Side chains at the interface of a minibinder and a DUF7793 protein

The target was a DUF7793 domain-containing protein from Brumimicrobium, and the sequence used may represent just one domain of it. The binding site lay mainly along a helical stretch of its surface.

Target sequence: MERNIELLKVKEIVHGRIELRSDDVLIFRPNVATFKEFNLQVLQDLLDAFVEITDGVPRLYLCDNTYTPAIVSKDDLDFMSKKYPIFATKAAMITDSPIARVQVANYNSVYDPTVKLGAFVSEESAIEWLLKA

The starting binder, a minibinder of 92 residues: NLSLLFSVLSEDDDDDEKLVKILELFLEKLREYKKEGRPPEDLLKEIKEELSKIPDPETKEYVKFVMKIMKENNMDEEKFEKFVDSYKDIVN

Co-folded model of the target and the binder:
């Protein structure tokens, strides 16, 4: 039964809110009022925060891109492909953007990352996928 | 012939269906260019000429983004095929 999910840790940073759940899901929720874009500095800030909140133990990562641009630079994709294994065993994004799904396909197929990225239209479907063995 | 781009896209297609059709068409054309020994960069020129004829702004942006990916992958057929397959897996 999944009903007993608790937030073990919460970290607020300038870019948004980071939540670590009792089922090992690590969630980034961008601050939709102020968050503009992902760039290398944002990605580095997130990496530092993720390592801190997880004590360096890789988790099931979920990024909420519902209201944020998902298009990033080649440098950003390269950073993600190399750094995601530090904090993630699986990674997913929440988006209903077709362009975002195209970028995910490009990332998975061309950057050949150790940690592939899944794309889902809802938090529920993303978490369900992340929790599968 | 990319002039068929408009004929394969329907107003009833959702955005993922439109993108699958665009990706499959461009992959087919890239394969034809490779088989004929034509420079793949000429395909980008052909797509650019057809781009101005696309009336729907969203479809135009989809085509522009796919062209960017093709350029970033050096017009490599094998990489583009992997990308197209990955997209089809994601939307299924």
């Amino acid at each position: 039964m999944e009903r007993n999910i608790e937030l073990l840790k919460v970290k607020e940073i300038v870019h948004g809110r980071i939540e670590l759940r009792s089922d090992d899901v690590l969630i980034f929720r961008p601050n939709v009022a102020t968050f503009k874009e992902f760039n290398l500095q944002v990605l580095q800030d997130l990496l530092d925060a993720f390592v801190e909140i997880t004590d360096g133990v890789p988790r099931l990562y979920l990024c909420d891109n519902t209201y944020t641009p998902a298009i990033v630079s080649k440098d950003d994709l390269d950073f993600m492909s190399k750094k995601y294994p530090i904090f993630a065993t699986k990674a997913a994004m929440i988006t209903d953007s077709p362009i975002a799904r195209v970028q995910v396909a490009n990332y998975n197929s061309v950057y050949d990352p150790t940690v592939k990225l899944g794309a889902f239209v809802s938090e529920e479907s993303a978490i369900e996928w992340l929790l599968k063995a | 012939n990319l002039s068929l781009l408009f004929s394969v896209l329907s107003e009833d297609d959702d955005d993922d269906e439109k993108l699958v059709k665009i990706l499959e068409l461009f992959l087919e054309k890239l394969r034809e260019y490779k088989k004929e020994g034509r420079p793949p960069e000429d395909l980008l020129k052909e797509i650019k000429e057809e781009l101005s004829k696309i009336p729907d702004p969203e479809t135009k942006e989809y085509v522009k983004f796919v062209m960017k990916i093709m350029k970033e992958n050096n017009m490599d057929e094998e990489k583009f095929e992997k990308f197209v397959d990955s997209y089809k897996d994601i939307v299924n």

The site ran from target P98 to V110, with loop residue I71 nearby, and the binder met it with helices 2, 4 and 5. Every structure and binding outcome here came from prediction, and none from measurement. Each mutant was compared with the parent sequence, meaning the best design up to that point. All replacements were in the binder.

The first mutant was Y87W, in helix 5, where the tyrosine rested against target R101, V102 and A105. Consider the prediction for this replacement: binding became much worse. Tryptophan reached the same residues, and binder Y62 picked up target P98, but binder I90 lost target R101. The larger ring may have crowded its neighbors, and it was not kept.

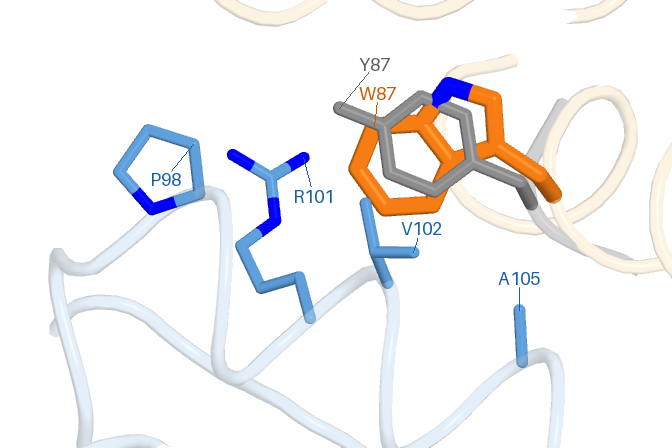
Y87W beside target P98, R101, V102 and A105, with the old side chain in gray, the new one in orange and the target's residues in blue. Each close-up shows one of several predicted models, with close polar atoms joined by dashes; the description keeps to bonds found in a majority of the models.

K82L+F83Y changed adjacent residues in helix 5. The lysine only grazed target S109, while the phenylalanine lay against target V102, A105 and N106. Next to the parent sequence, this mutant was predicted to bind far worse. It could not be placed reliably on the target, so there were no new contacts to read, and this result alone could not separate the two replacements.

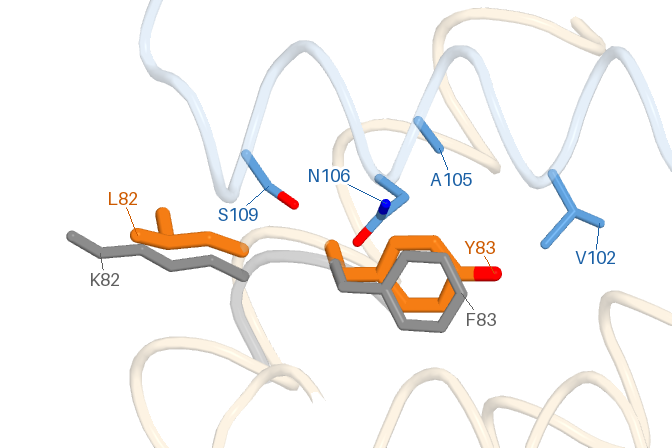
K82L+F83Y with target V102, A105, N106 and S109.

S86Q lengthened a helix 5 serine that touched target A105 and hydrogen bonded to its backbone. The mutant's predicted binding roughly paralleled that of the parent sequence. Glutamine gave up the hydrogen bond but lay against target A105 and N108. Either the added contact made up for the bond or the bond was worth little, and serine stayed.

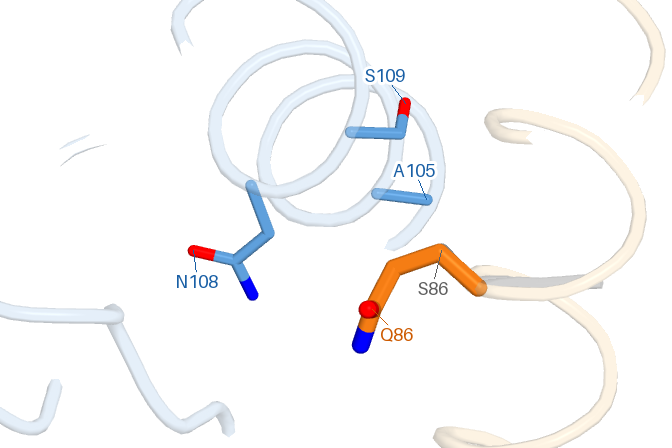
S86Q with target A105, N108 and S109.

F83Y was then made alone, adding a hydroxyl to the ring that covered target V102, A105 and N106. What it did, basically, was reduce predicted binding sharply. Again no dependable bound arrangement emerged, so F83Y was enough to account for the earlier double mutant. A buried hydroxyl needs both room and a hydrogen bond partner, and this spot probably lacked one or both.

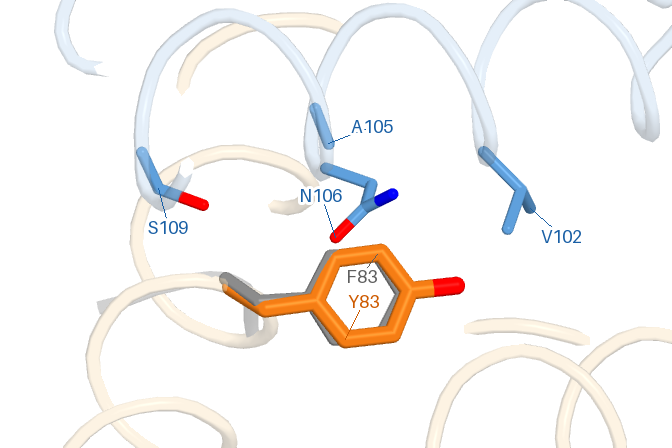
F83Y with target V102, A105, N106 and S109.

D16L put a hydrocarbon side chain in helix 2, where the aspartate formed a salt bridge with target R101. The D16L form of the binder was predicted to grip the target much less tightly. Leucine made no lasting contact, although binder Y62 gained target P98. Losing the negative partner for the arginine was the likely cost.

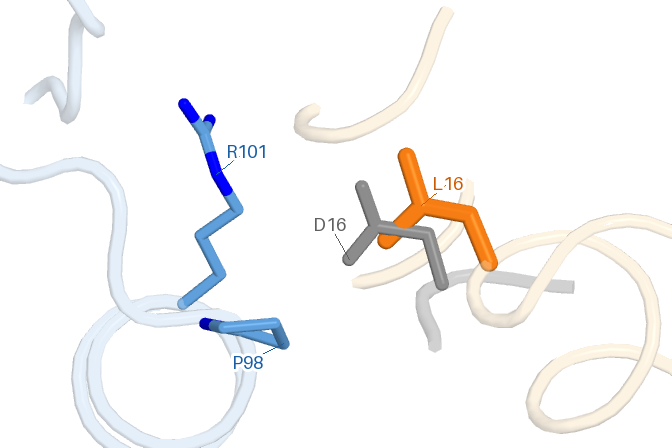
D16L with target P98 and R101.

In helix 4, I69H replaced an isoleucine that leaned on target N106. Consider the computed result, which was a large drop in binding. Histidine hydrogen bonded to that asparagine, and binder Y62 gained target P98. However, binder L19 lost target P98, binder F65 lost target I71, and binder N73 lost target V110. The polar ring seemed to unsettle the surrounding packing by more than a hydrogen bond could repay.

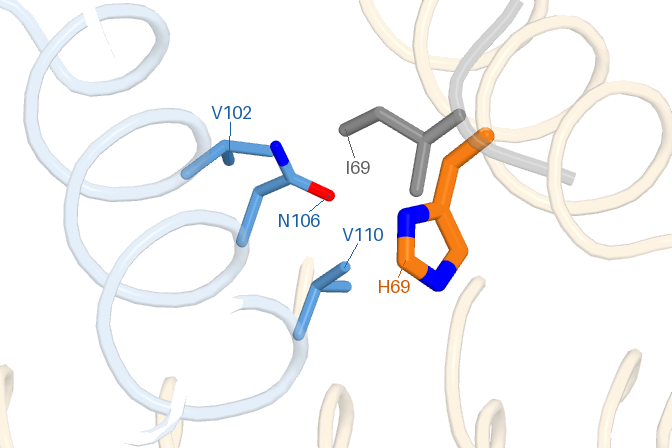
I69H with target V102, N106 and V110.

I90V trimmed one carbon from a helix 5 side chain that touched target R101, V104 and A105. Next to the parent sequence, the mutant bound worse in the prediction. Valine held on to target R101 alone, which suggested that it was too short to reach the rest of the patch in this setting.

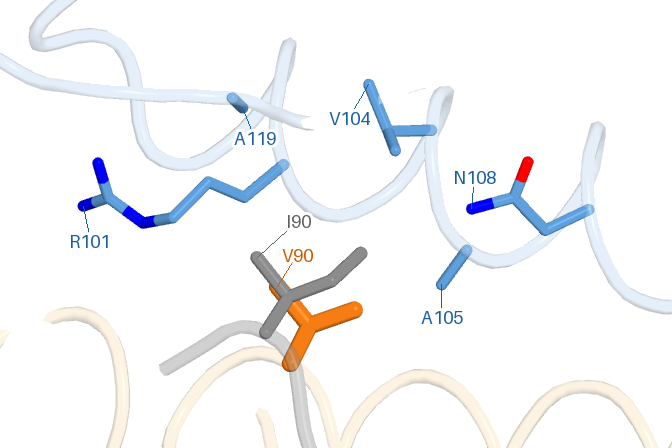
I90V with target R101, V104, A105, N108 and A119.

I69A returned to the isoleucine against target N106, this time cutting it back to a methyl group. The mutant's predicted binding fell far short of the parent's. Alanine scarcely reached the asparagine. Binder E72 formed a hydrogen bond to it, but binder F65 lost target V102 and binder N73 lost target V110. As with histidine, the disturbance spread, so isoleucine's nonpolar bulk probably helped to seat the helix.

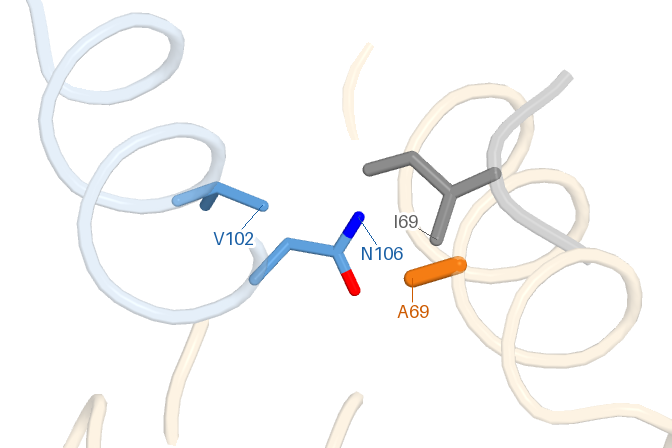
I69A with target V102 and N106.

L19I+M67A combined replacements in helices 2 and 4. The leucine touched target P98 and V102, and the methionine had no consistent contact with the target. What the pair did was boost predicted binding, and this mutant became the parent sequence. Isoleucine kept the leucine's partners, and alanine also stayed clear of the target. Binder E61 now met target I99, and binder Y62 met target P98. Helix 4 may have settled more snugly, though the Y62 contact had also appeared in weaker mutants. Neither replacement was tested alone, so the credit could not be divided.

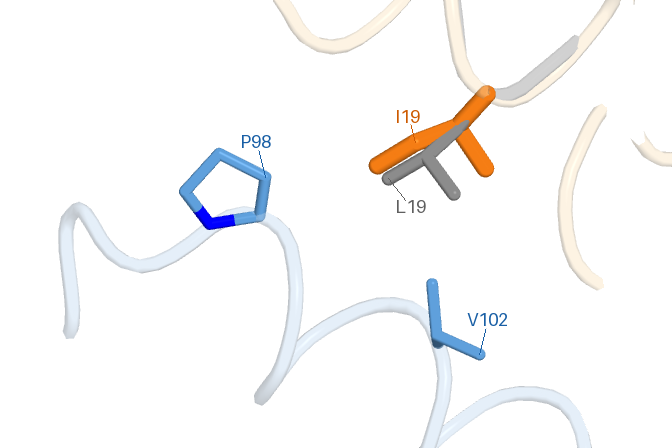
L19I with target P98 and V102.

I90L moved the branch point of the side chain that lay on target R101, V104 and A105. This form was predicted to grip about as tightly as the new parent. Leucine kept target R101 and V104 and let go of A105. A similar nonpolar volume apparently served as well, and isoleucine was retained.

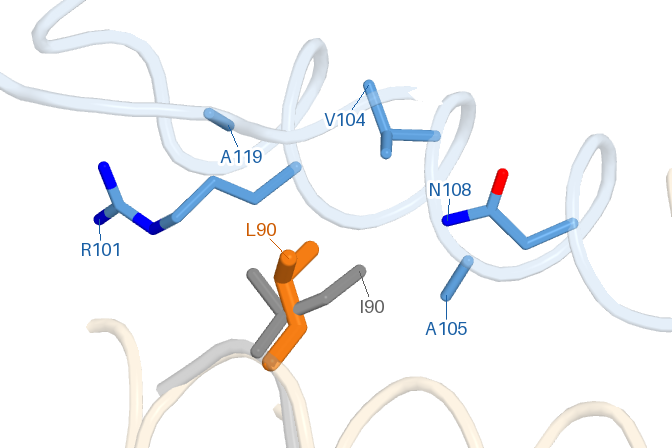
I90L with target R101, V104, A105, N108 and A119.

Y87F removed the hydroxyl from the ring against target R101, V102 and A105. Consider its modelled effect, which was to improve binding. Phenylalanine touched the same residues, so the contacts did not explain the gain. A slightly smaller, wholly nonpolar ring may have fitted better or cost less to bury. Y87F joined L19I+M67A in the parent sequence.

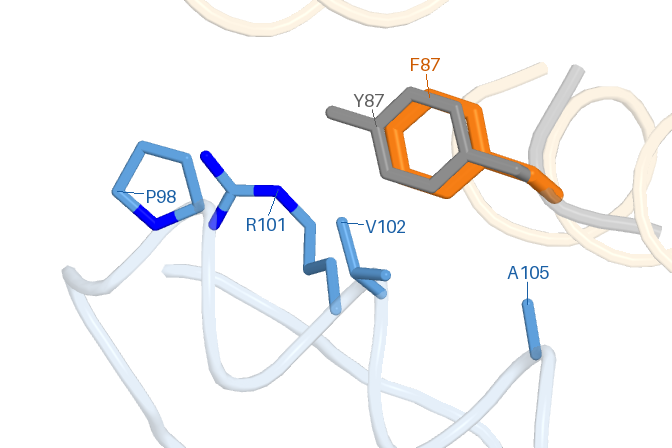
Y87F with target P98, R101, V102 and A105.

F65V shrank a helix 4 residue that spanned target I71, I99, V102 and Q103. Next to the parent sequence, the mutant was expected to bind about equally well. Valine touched only target I99, so the ring's wide reach evidently mattered less than the structure suggested. With nothing gained, phenylalanine remained.

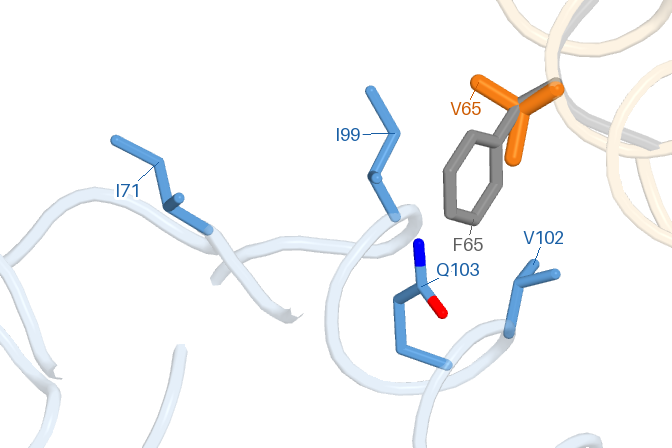
F65V with target I71, I99, V102 and Q103.

F87I exchanged the ring on target R101, V102 and A105 for a branched aliphatic side chain. The mutant's computed binding underperformed the parent's by a wide margin. Isoleucine kept target V102 and A105 but missed R101, and binder E61 lost target I99. Being nonpolar was apparently not enough, perhaps because a flat ring can lie along an arginine side chain in a way isoleucine cannot.

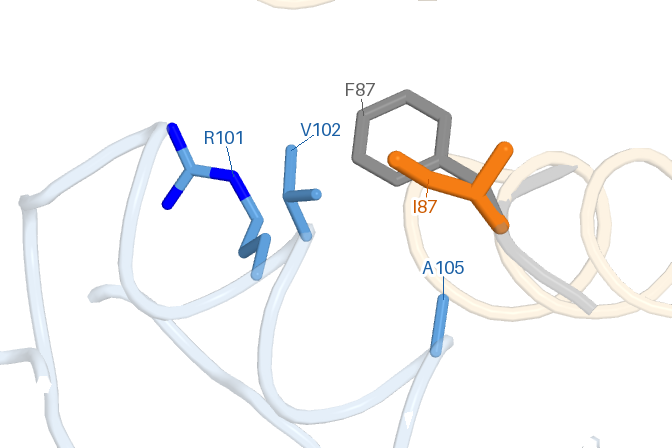
F87I with target R101, V102 and A105.

F65I+S86D altered both the ring spanning target I71, I99, V102 and Q103 and the serine bonded to the backbone of target A105. What these replacements did together was lower predicted binding. Isoleucine touched only target I99, while aspartate contacted target A105 and S109 and hydrogen bonded to the S109 backbone. Since valine had been tolerated at binder position 65, the cost of partly burying the new charge was a plausible cause, but neither replacement was isolated.

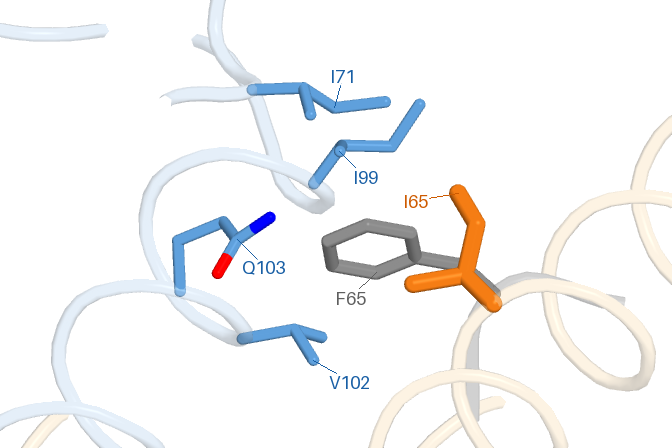
F65I with target I71, I99, V102 and Q103.

F65V+N73F paired the earlier shortening of F65 with a replacement further along helix 4, where the asparagine hydrogen bonded to target N106 and touched V110. This form gripped about as tightly as the parent in the model, and was not adopted. Valine again met only target I99, and the new phenylalanine spread over target K74, N106, V110 and Y111. Binder E72 gained contact with target K74, while binder E61 lost target I99. Because F65V alone had changed little, the new packing probably just offset what was lost, including the hydrogen bond.

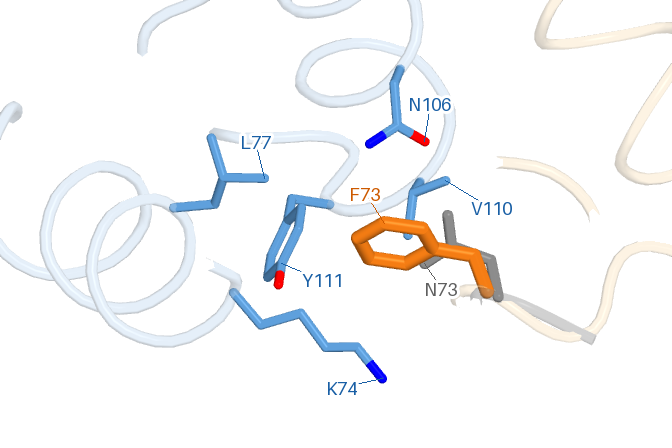
N73F with target K74, L77, N106, V110 and Y111.

I90V was made again, now in the parent carrying L19I+M67A+Y87F, where the isoleucine still touched target R101, V104 and A105. Consider the prediction this time, which left binding about where it was. Valine kept all of those partners, and binder K82 hydrogen bonded to the backbone of target S109. The intervening replacements may have brought the shorter side chain within reach, a reminder that an outcome depends on the sequence around it. The parent was unchanged.

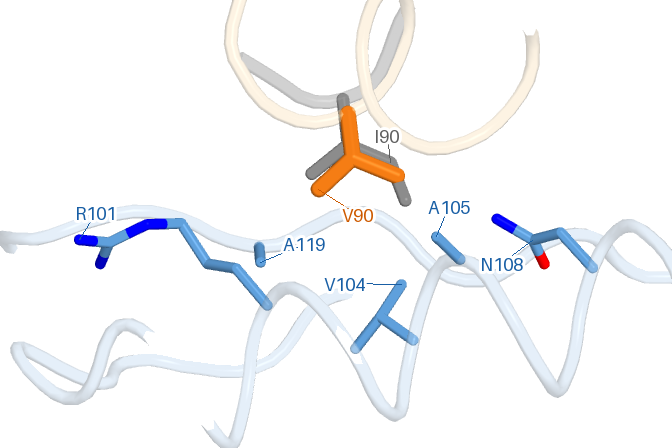
I90V with target R101, V104, A105, N108 and A119.

D16E added a methylene to the acid that paired with target R101. Next to the parent sequence, this mutant was predicted to bind worse. The salt bridge survived, so the contacts offered no explanation. Glutamate's longer, more flexible side chain may have been more costly to hold in place.

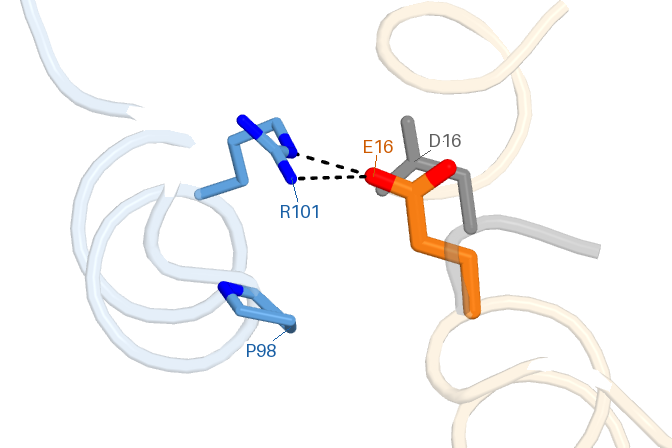
D16E with target P98 and R101.

F87W enlarged the ring resting on target R101, V102 and A105. The mutant's modelled binding fell well below that of the parent sequence. Tryptophan again touched the same residues, so the contacts did not account for the loss. Its poor showing in both backgrounds suggested a space unsuited to a double ring.

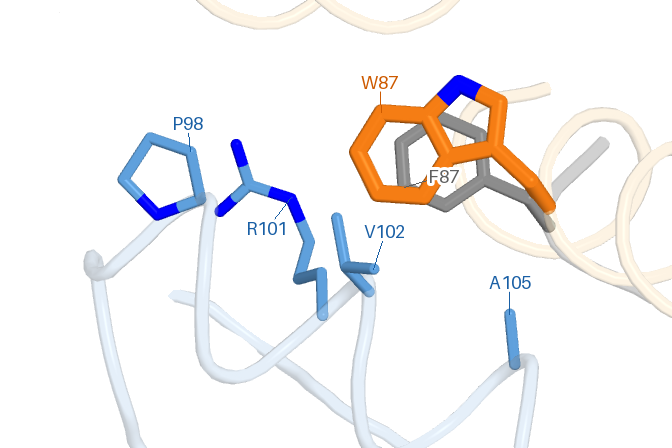
F87W with target P98, R101, V102 and A105.

I19N+I90A replaced the isoleucine on target P98 and V102 and the one on target R101, V104 and A105. What the pair did, basically, was cut predicted binding severely. Asparagine only brushed target P98, and alanine only brushed target V104 and A119. Binder Y62 and V66 picked up target V102, and binder K82 bonded to the backbone of target S109, while binder D15 lost target P98 and binder Y62 lost target I99. Reduced nonpolar cover was the likely cause, though each replacement's share was unknown.

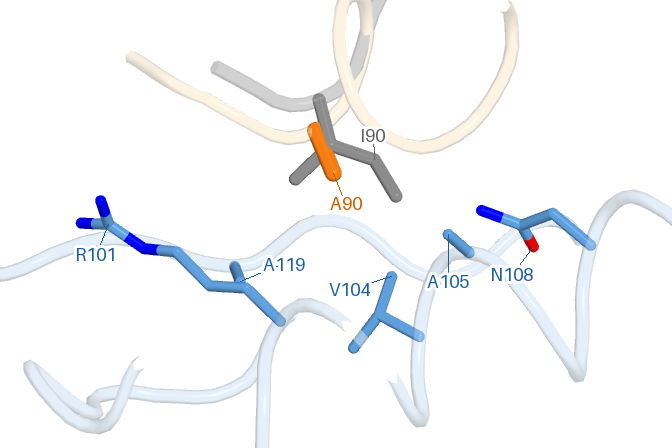
I90A with target R101, V104, A105, N108 and A119.

The best design overall was therefore L19I+M67A+Y87F. It was predicted to bind far better than the starting binder, with a confidently modelled interface.

Final sequence: NLSLLFSVLSEDDDDDEKIVKILELFLEKLREYKKEGRPPEDLLKEIKEELSKIPDPETKEYVKFVAKIMKENNMDEEKFEKFVDSFKDIVN

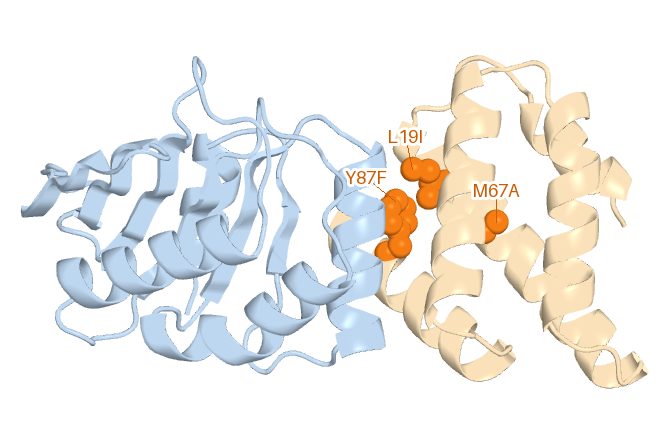
The whole final complex, with the target in pale blue, the binder in pale orange and the side chains that differ from the start as orange spheres.

Taken together, the predictions favored closely fitted nonpolar side chains along the target helix, with a charged partner for target R101. Phenylalanine was preferred at binder positions 83 and 87, around target V102 and A105. Isoleucine suited binder position 69 against target N106, and the short acid aspartate suited binder position 16 opposite target R101. Isoleucine at binder position 19, over target P98 and V102, was favored in combination with alanine at 67.

Other binder positions allowed more freedom. Position 90 accepted isoleucine, leucine or, in the final background, valine. Position 65 tolerated valine, position 86 tolerated glutamine, and position 73 took phenylalanine alongside F65V, all without predicted gain.

In the binder, the predictions argued against a hydroxyl on the ring at 83, tryptophan or isoleucine at 87, histidine or alanine at 69, and leucine or glutamate at 16. They also disfavored the pairs F65I+S86D and I19N+I90A. At this site, the size and shape of a side chain were a better guide to predicted binding than a new hydrogen bond or a longer list of contacts.